Student: The target is a DUF6314 domain-containing protein: MGGNGMDRIIDIYEMMKNVRRISFQAKSLEGSSTGWNYAGKGNVVVREEGDRLYFIEEIILDNDIWYSDRKLWEFKENYIGFYRFRNGDYEKIFEFLFCDGEFMMKKEYLCSSDLYYGEMKIWDNRICLLIKVKGEKKNEVLEYTYLT

The starting minibinder is: EPRYIIPPEYLQELMDAGHDEFGYSADEIAAVIRKFARIMAAEGKLDLQDEFVADVVREFEELRR

Predicted structure:
Amino acid sequence: MGGNGMDRIIDIYEMMKNVRRISFQAKSLEGSSTGWNYAGKGNVVVREEGDRLYFIEEIILDNDIWYSDRKLWEFKENYIGFYRFRNGDYEKIFEFLFCDGEFMMKKEYLCSSDLYYGEMKIWDNRICLLIKVKGEKKNEVLEYTYLT
Amino acid sequence: EPRYIIPPEYLQELMDAGHDEFGYSADEIAAVIRKFARIMAAEGKLDLQDEFVADVVREFEELRR
């Protein structure tokens, strides 16, 4: 299963290590009752620890709310683990598998009654994390763009 | 210049609570959060998270009337 995938994961590690900026967009789609349509931008401090990169993110939203987030990326031979800091520790949300030129979640993440879907796309100079949230009252798309 | 930066677990909790428990729109939730973030910053309480959350939830309850 793909030596090309391992080479790609190494390339992405190097790119993500050099990330410094983030932009963010949240959009409610048809069927959603939440109305969560907002955007933001900010900075990322990256801390490297072995096969792990910690993203410490500070974002100003377009509604003037300052928000922080903490993400952890774990780089393994054939997947990238994605974690968010929640309830005092990092919780694994997705394992992104390299398949046919892109990274797709192995398994959706269930949070309460809402299902989270994720994919990661990489271009020459940016990394896009796309998260979809679907539940009875939610149909949301979150897009994070990381730049060096 | 000082600003109150909302931690990840609290922002998500307040947005979810405001919507799921109180039925508020995103704009209504944001307005309450902004109000108390501004108050916390003005009072120099940049590291008091429990007080911030309590203030926001109390306001959610008062607006419910």
């Amino acid at each position: 299963m793909g030596g090309n995938g391992m080479d790609r994961i190494i390339d992405i590690y190097e790119m993500m290590k050099n990330v410094r900026r983030i932009s963010f967009q949240a959009k409610s789609l048809e069927g959603s009752s939440t109305g969560w349509n907002y955007a933001g931008k900010g900075n990322v401090v990256v801390r490297e620890e072995g096969d792990r990169l910690y993203f410490i993110e500070e974002i100003i939203l377009d509604n003037d709310i300052w928000y922080s987030d903490r993400k952890l990326w774990e780089f393994k031979e054939n997947y990238i683990g994605f974690y968010r800091f929640r309830n005092g520790d990092y919780e694994k949300i997705f394992e992104f598998l390299f398949c046919d030129g892109e990274f797709m979640m192995k398994k959706e993440y269930l949070c309460s009654s809402d299902l989270y879907y994720g994919e990661m796309k990489i271009w020459d100079n940016r990394i896009c994390l796309l998260i979809k949230v679907k539940g009875e009252k939610k149909n949301e798309v979150l897009e994070y763009t990381y730049l060096t | 210049e000082p600003r109150y930066i909302i931690p990840p677990e609290y922002l998500q909790e307040l947005m979810d609570a405001g919507h799921d428990e109180f039925g508020y729109s995103a704009d209504e939730i944001a307005a309450v959060i902004r109000k108390f973030a501004r108050i916390m910053a003005a009072e120099g309480k940049l590291d008091l998270q429990d007080e911030f959350v309590a203030d926001v939830v109390r306001e959610f309850e008062e607006l419910r009337r």

Where do they meet?

Tutor: Mostly along target strands and nearby loops. Binder Ile6 pairs its backbone with target Trp66 and Ser68, while two binder helices cover target Trp36, Tyr38, Ile65 and Tyr67. All structures and binding changes here are computed, not measured. Residues belong to the binder unless I assign them to the target.

Student: What happens in the first trial, with Y4F and H19Q?

Tutor: Predicted affinity decreases. Loop residue Tyr4 grazes target Trp66, and His19, in the first helix, rests on target Thr34. The variant has no reliable placement, so the cause is unclear.

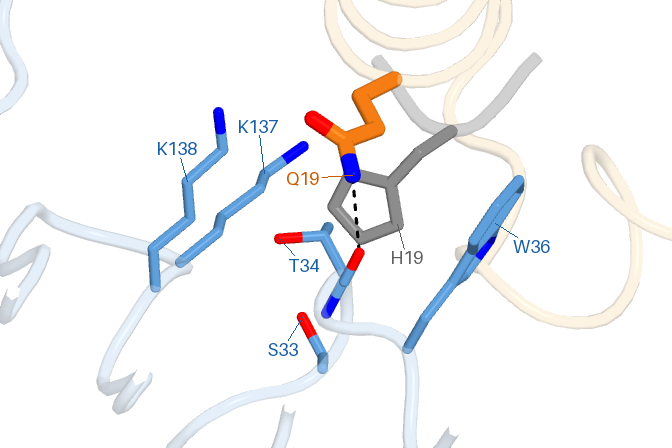
H19Q near target Thr34 and Trp36, with the old side chain gray, the new one orange and target residues blue. In every panel, a dashed line is a polar contact in that particular model; a bond that most other predictions lack is treated as absent in the text.

Student: And Q12E, M15K and H19Q?

Tutor: Predicted binding is reduced. Met15 lies against target Trp36 and Tyr38, which Gln12 does little to cover. With the new contacts uncertain, none of these first-helix swaps can be singled out.

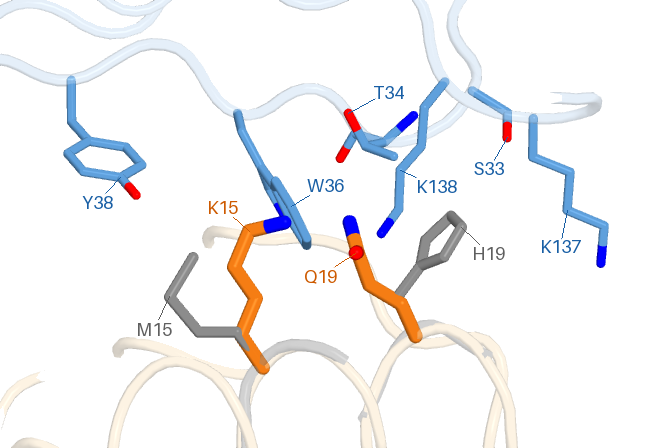
H19Q and M15K overlaid on the earlier pose, near target Thr34, Trp36 and Tyr38.

Student: What about R3K with A30L?

Tutor: Predicted affinity increases greatly, and both swaps carry forward. In the second helix, Ala30 touches target Asn63, whereas Leu30 reaches target Ile65, plausibly burying more hydrophobic surface. Lys3 keeps arginine's contact with target Trp66 but loses its salt bridge to target Glu58. Either swap could contribute.

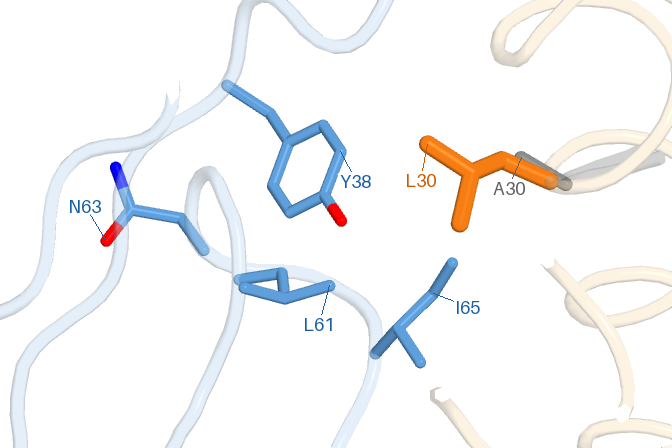
A30L beside target Asn63 and Ile65.

Student: From there, D16M, L30M and R34K?

Tutor: The modelled interaction gets much weaker. Asp16 and Arg34 form salt bridges with target Lys138 and Asp64, respectively. Met16 cannot pair charges, and the other swaps may disturb packing on target Ile65, though the new arrangement is unresolved.

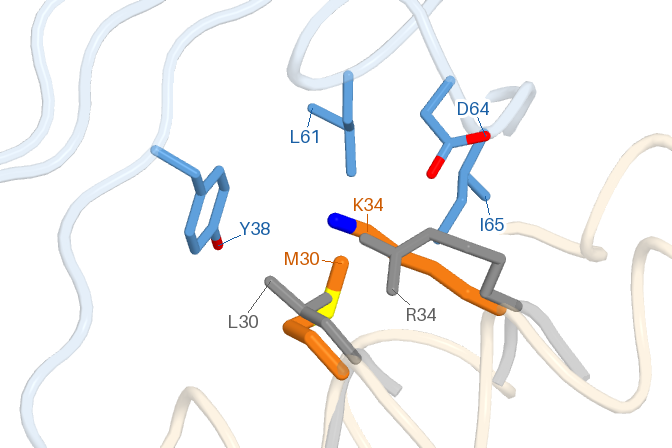
R34K and L30M near target Asp64 and Ile65.

Student: How do I5T, I6V and D16A fare?

Tutor: They are predicted to diminish binding sharply. Ile5 spans target Glu58, Trp66, Tyr67 and Ser68. No dependable pose emerges, but shrinking both isoleucines may loosen the loop, while Ala16 gives up a salt bridge.

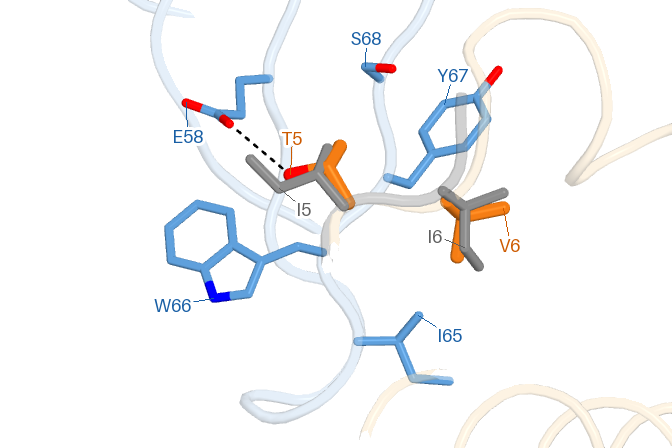
I5T and I6V along target Trp66, Tyr67 and Ser68.

Student: What do Q12V, M15F and D20I do?

Tutor: They make a far poorer predicted binder, with uncertain geometry. Ile20 cannot keep aspartate's salt bridge to target Lys138, and rigid Phe15 may fit target Trp36 and Tyr38 less easily than flexible methionine.

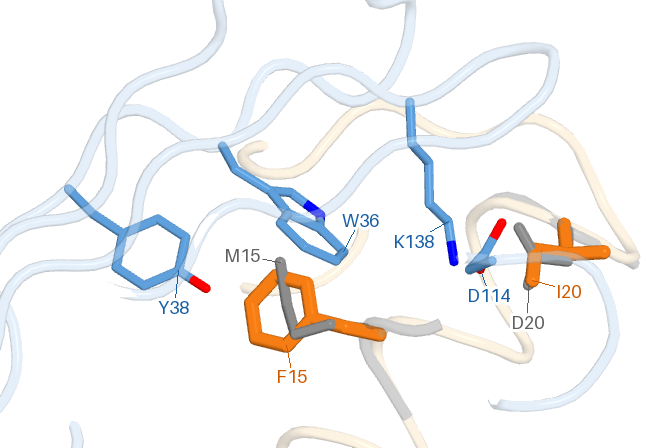
D20I and M15F overlaid on the earlier pose, near target Trp36, Tyr38 and Lys138.

Student: And K3A with Y4M?

Tutor: Predicted affinity decreases steeply. Lys3 leans on target Trp66, which Tyr4 only brushes. Alanine probably loses that packing, although the model cannot place this variant reliably.

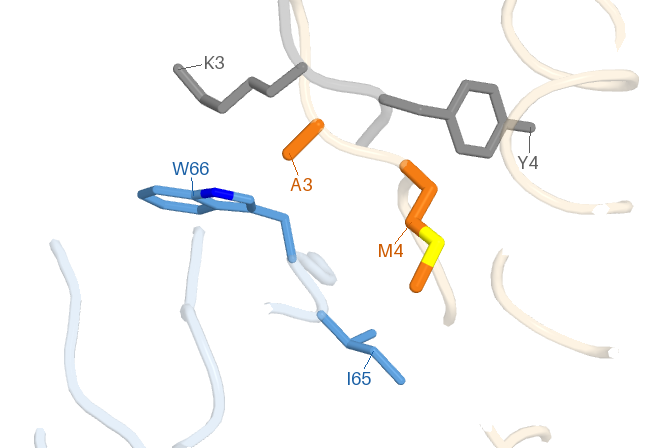
K3A and Y4M beside target Trp66.

Student: What about I5V, E9N and L11G?

Tutor: Predicted binding is greatly reduced, leaving no clear pose. Glu9 hydrogen-bonds to the backbone of target Asn87, while Ile5 and Leu11 touch target Tyr67. Smaller residues may uncover that ring, and glycine can destabilize a helix.

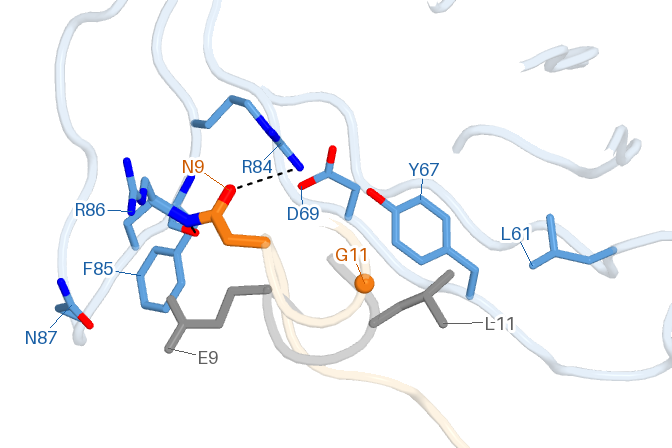
E9N and L11G near target Tyr67, Arg86 and Asn87.

Student: How about L11K, D16K and D20L?

Tutor: The modelled interaction gets far weaker. Both aspartates pair with target Lys138, so removing them and adding positive charge could turn attraction into repulsion. Without a trustworthy new structure, that remains an inference.

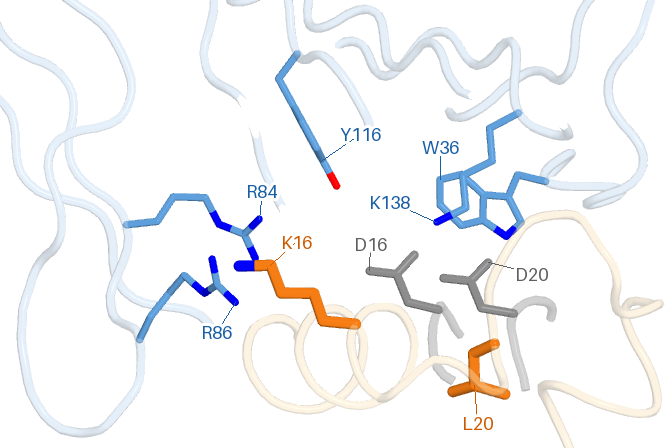
D20L and D16K overlaid on the earlier pose, near target Arg84, Arg86 and Lys138.

Student: What comes of Q12E with A26P?

Tutor: Predicted affinity decreases. Glu12 turns a marginal contact into a salt bridge with target Arg84. Pro26, in the second helix, meets target Trp36 and Tyr38 but loses alanine's backbone hydrogen bond to target Thr34. His19 also loses its bond to target Ser33. The losses may outweigh the new bridge.

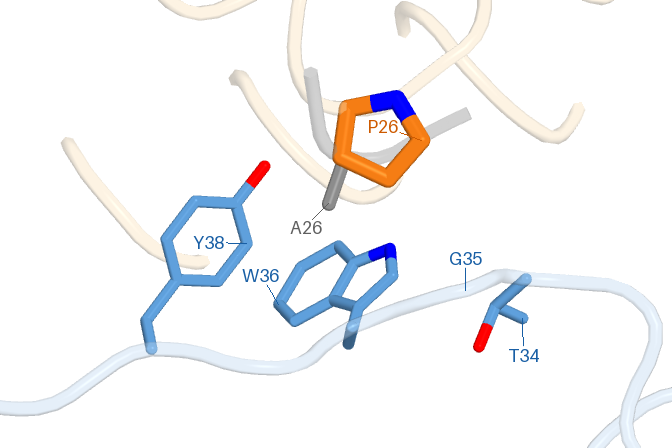
A26P beside target Thr34, Trp36 and Tyr38.

Student: And P8A, A26P and E62R?

Tutor: They are predicted to boost binding, and this becomes the best design so far. Pro8 touches target Ser68 and Arg70. Ala8 instead contacts target Tyr67 and Asp69 and makes a backbone hydrogen bond to target Ser68, plausibly through the amide hydrogen proline lacks. Pro26, Ile29 and Leu30 gather on target Trp36, while Arg62 makes no lasting contact. Ala8 is an appealing explanation, but its effect is not isolated.

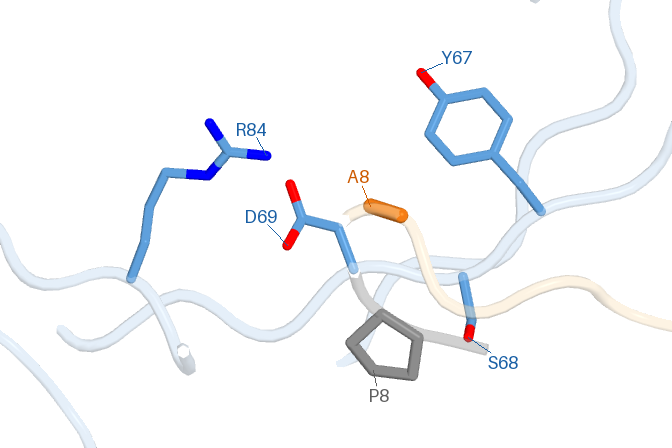
P8A near target Tyr67, Ser68 and Asp69, with the old binder overlaid on the new pose.

Student: On that design, what do Y4F, M15K and H19Q do?

Tutor: Predicted binding is essentially unchanged, so they are not kept. Phe4 still grazes target Trp66. Lys15 preserves methionine's packing and hydrogen-bonds to target Tyr38, while Gln19 bonds to target Thr34 and Trp36 instead of Ser33. Asp16 loses its salt bridge, perhaps offsetting those gains. These swaps appear in earlier, poorer variants, so context seems to matter.

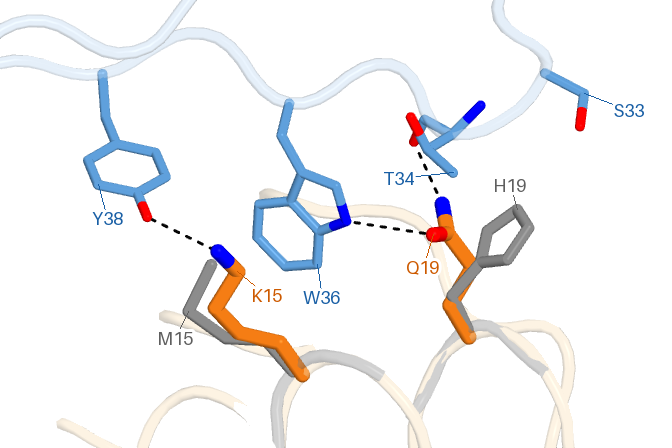
H19Q and M15K near target Thr34, Trp36 and Tyr38.

Student: What about K3R, I6P and R65Q?

Tutor: Predicted affinity decreases sharply. Pro6 keeps isoleucine's backbone bond to target Ser68 but loses the one to target Trp66, probably because proline cannot donate a hydrogen bond. Arg3 still lies on that tryptophan, and position 65 has no stable contact either way.

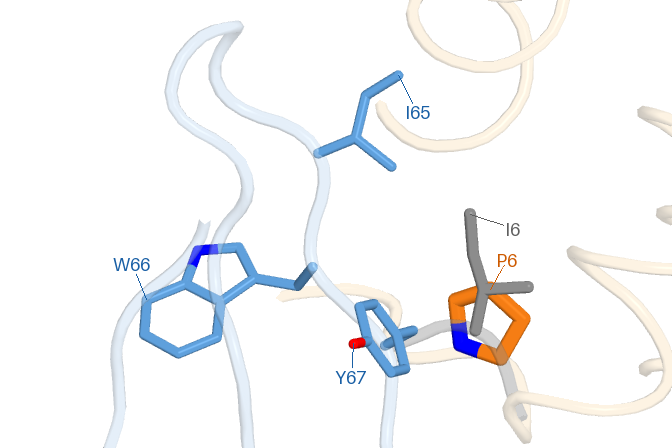
I6P beside target Trp66 and Tyr67.

Student: And K3M, L30A and I33S?

Tutor: That is a much poorer predicted binder, with no settled placement. Leu30 and Ile33 both cover target Ile65, so trimming one and making the other polar may dismantle a hydrophobic patch. Replacing Lys3 beside target Trp66 could also matter.

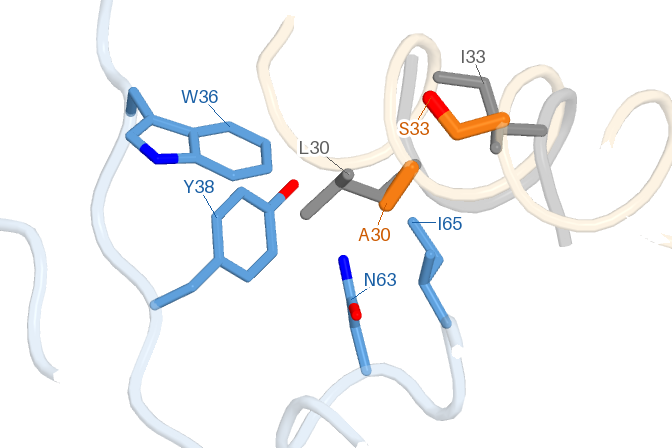
L30A and I33S near target Trp36, Asn63 and Ile65.

Student: How do I6Q, M15Y and P26S fare?

Tutor: Predicted binding is heavily reduced. Ile6 pairs with the target strand, and Met15 and Pro26 touch target Trp36. Glutamine favors an extended backbone less than isoleucine, and the other swaps may upset packing, but the new contacts are unknown.

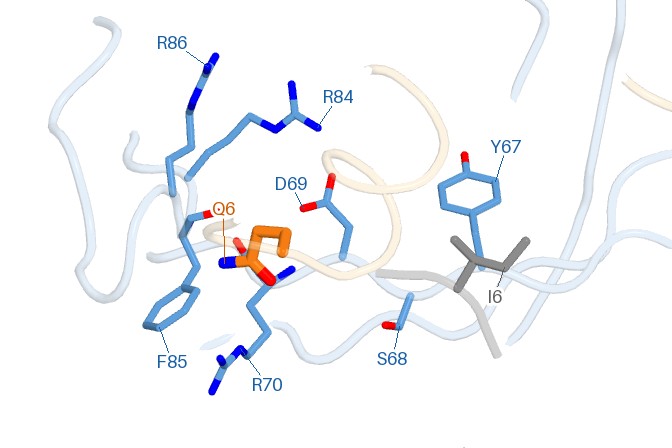
I6Q overlaid on the earlier pose, near target Tyr67 and Ser68.

Student: What about Y4F with D16E?

Tutor: Predicted affinity holds about level, and neither swap is kept. Phe4 remains peripheral, and Glu16 preserves the salt bridge to target Lys138, suggesting that either acid can reach it.

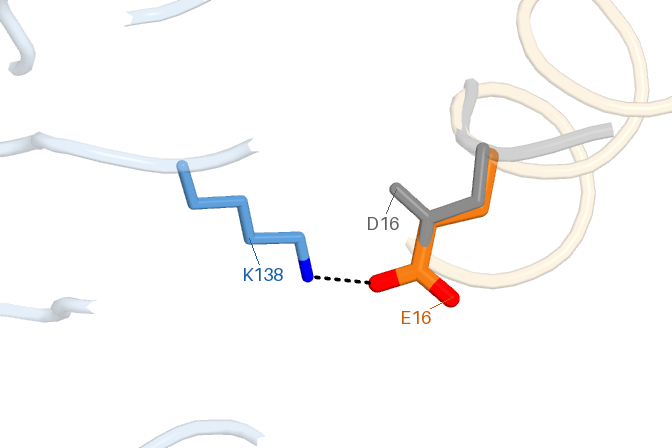
D16E beside target Lys138.

Student: And Y4M with R34L?

Tutor: The modelled interaction gets much weaker. Leu34 touches target Asp64 and Ile65 but cannot reproduce arginine's hydrogen bond to the backbone of target Asn63, a plausible cost. Met4, like tyrosine, only skims target Trp66, yet cannot be cleared of blame. Ile5 also loses contact with target Glu58.

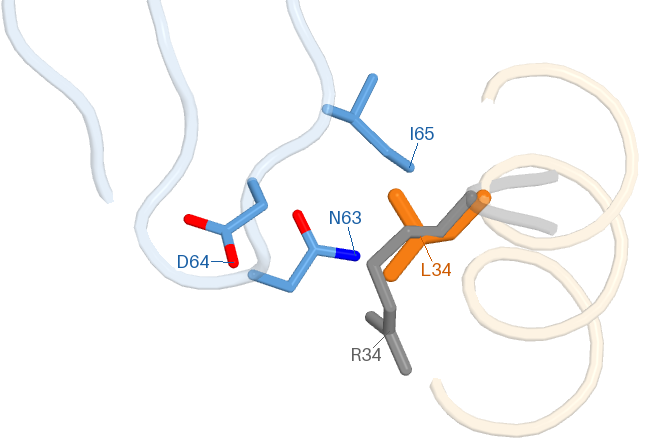
R34L beside target Asn63, Asp64 and Ile65.

Student: What do Y4F and L30A do?

Tutor: Predicted binding is roughly unchanged, so the best design so far stays. Phe4 remains marginal. Ala30 gives up most of leucine's packing, while Leu11 gains contact with target Ile65, perhaps compensating. Leucine at position 30 therefore looks dispensable here.

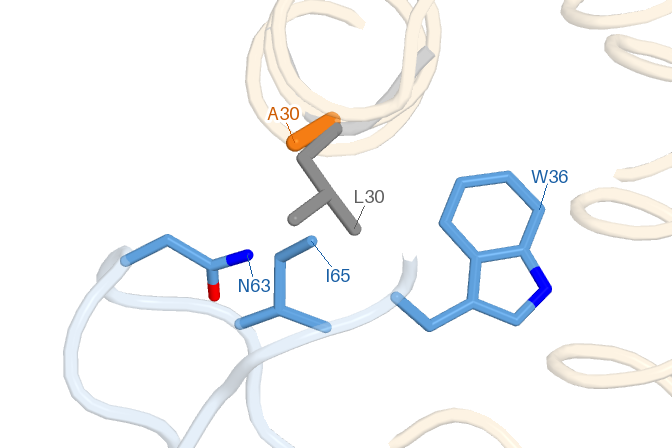
L30A near target Trp36, Asn63 and Ile65.

Student: And I6S, D20Y and R34S?

Tutor: They are predicted to diminish binding greatly. Tyr20 cannot keep the salt bridge Asp20 now makes with target Lys137, Ser34 may fall short of target Asn63, and Ser6 may loosen the strand pairing. No reliable pose distinguishes these possibilities.

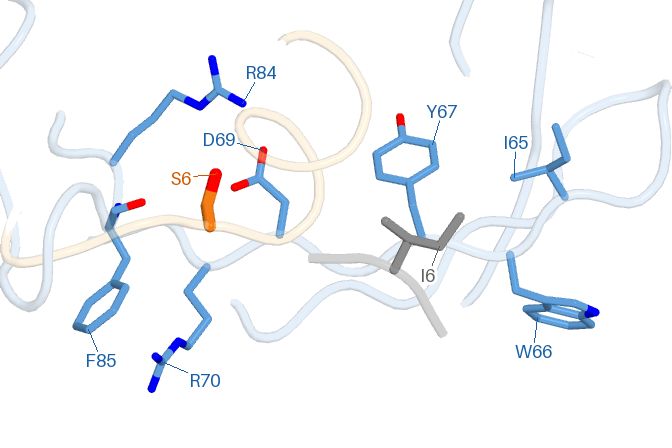
I6S overlaid on the earlier pose, near target Trp66 and Tyr67.

Student: Which design is best overall?

Tutor: The one carrying R3K, P8A, A26P, A30L and E62R, a far better predicted binder than the start: EPKYIIPAEYLQELMDAGHDEFGYSPDEILAVIRKFARIMAAEGKLDLQDEFVADVVREFERLRR

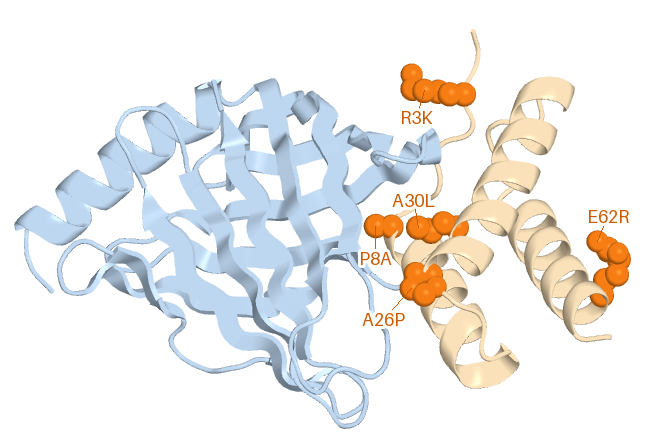
The final complex, with the target pale blue, the binder pale orange and changed side chains as orange spheres.

Student: So what does this target want from a binder?

Tutor: The predictions favor backbone pairing with target Trp66 and Ser68, supplied by Ile6 and Ala8, with proline avoided at both positions. Alongside, they favor a long side chain at position 3 and hydrophobic Ile5 and Leu11 against target Tyr67.

Met15, Pro26, Ile29, Leu30 and Ile33 give target Trp36 and Ile65 a nonpolar cover, although lysine at 15 or alanine at 30 can be tolerated. Around it, the predictions favor acids at 16 and 20 facing target Lys138 and Lys137, Arg34 bonding to the backbone of target Asn63, and Arg38 pairing with target Asp64.

They disfavor combinations that strip those acids, replace Arg34 or shrink the isoleucines at 5, 6 and 33. Because every trial combines swaps, each single-position preference remains an inference.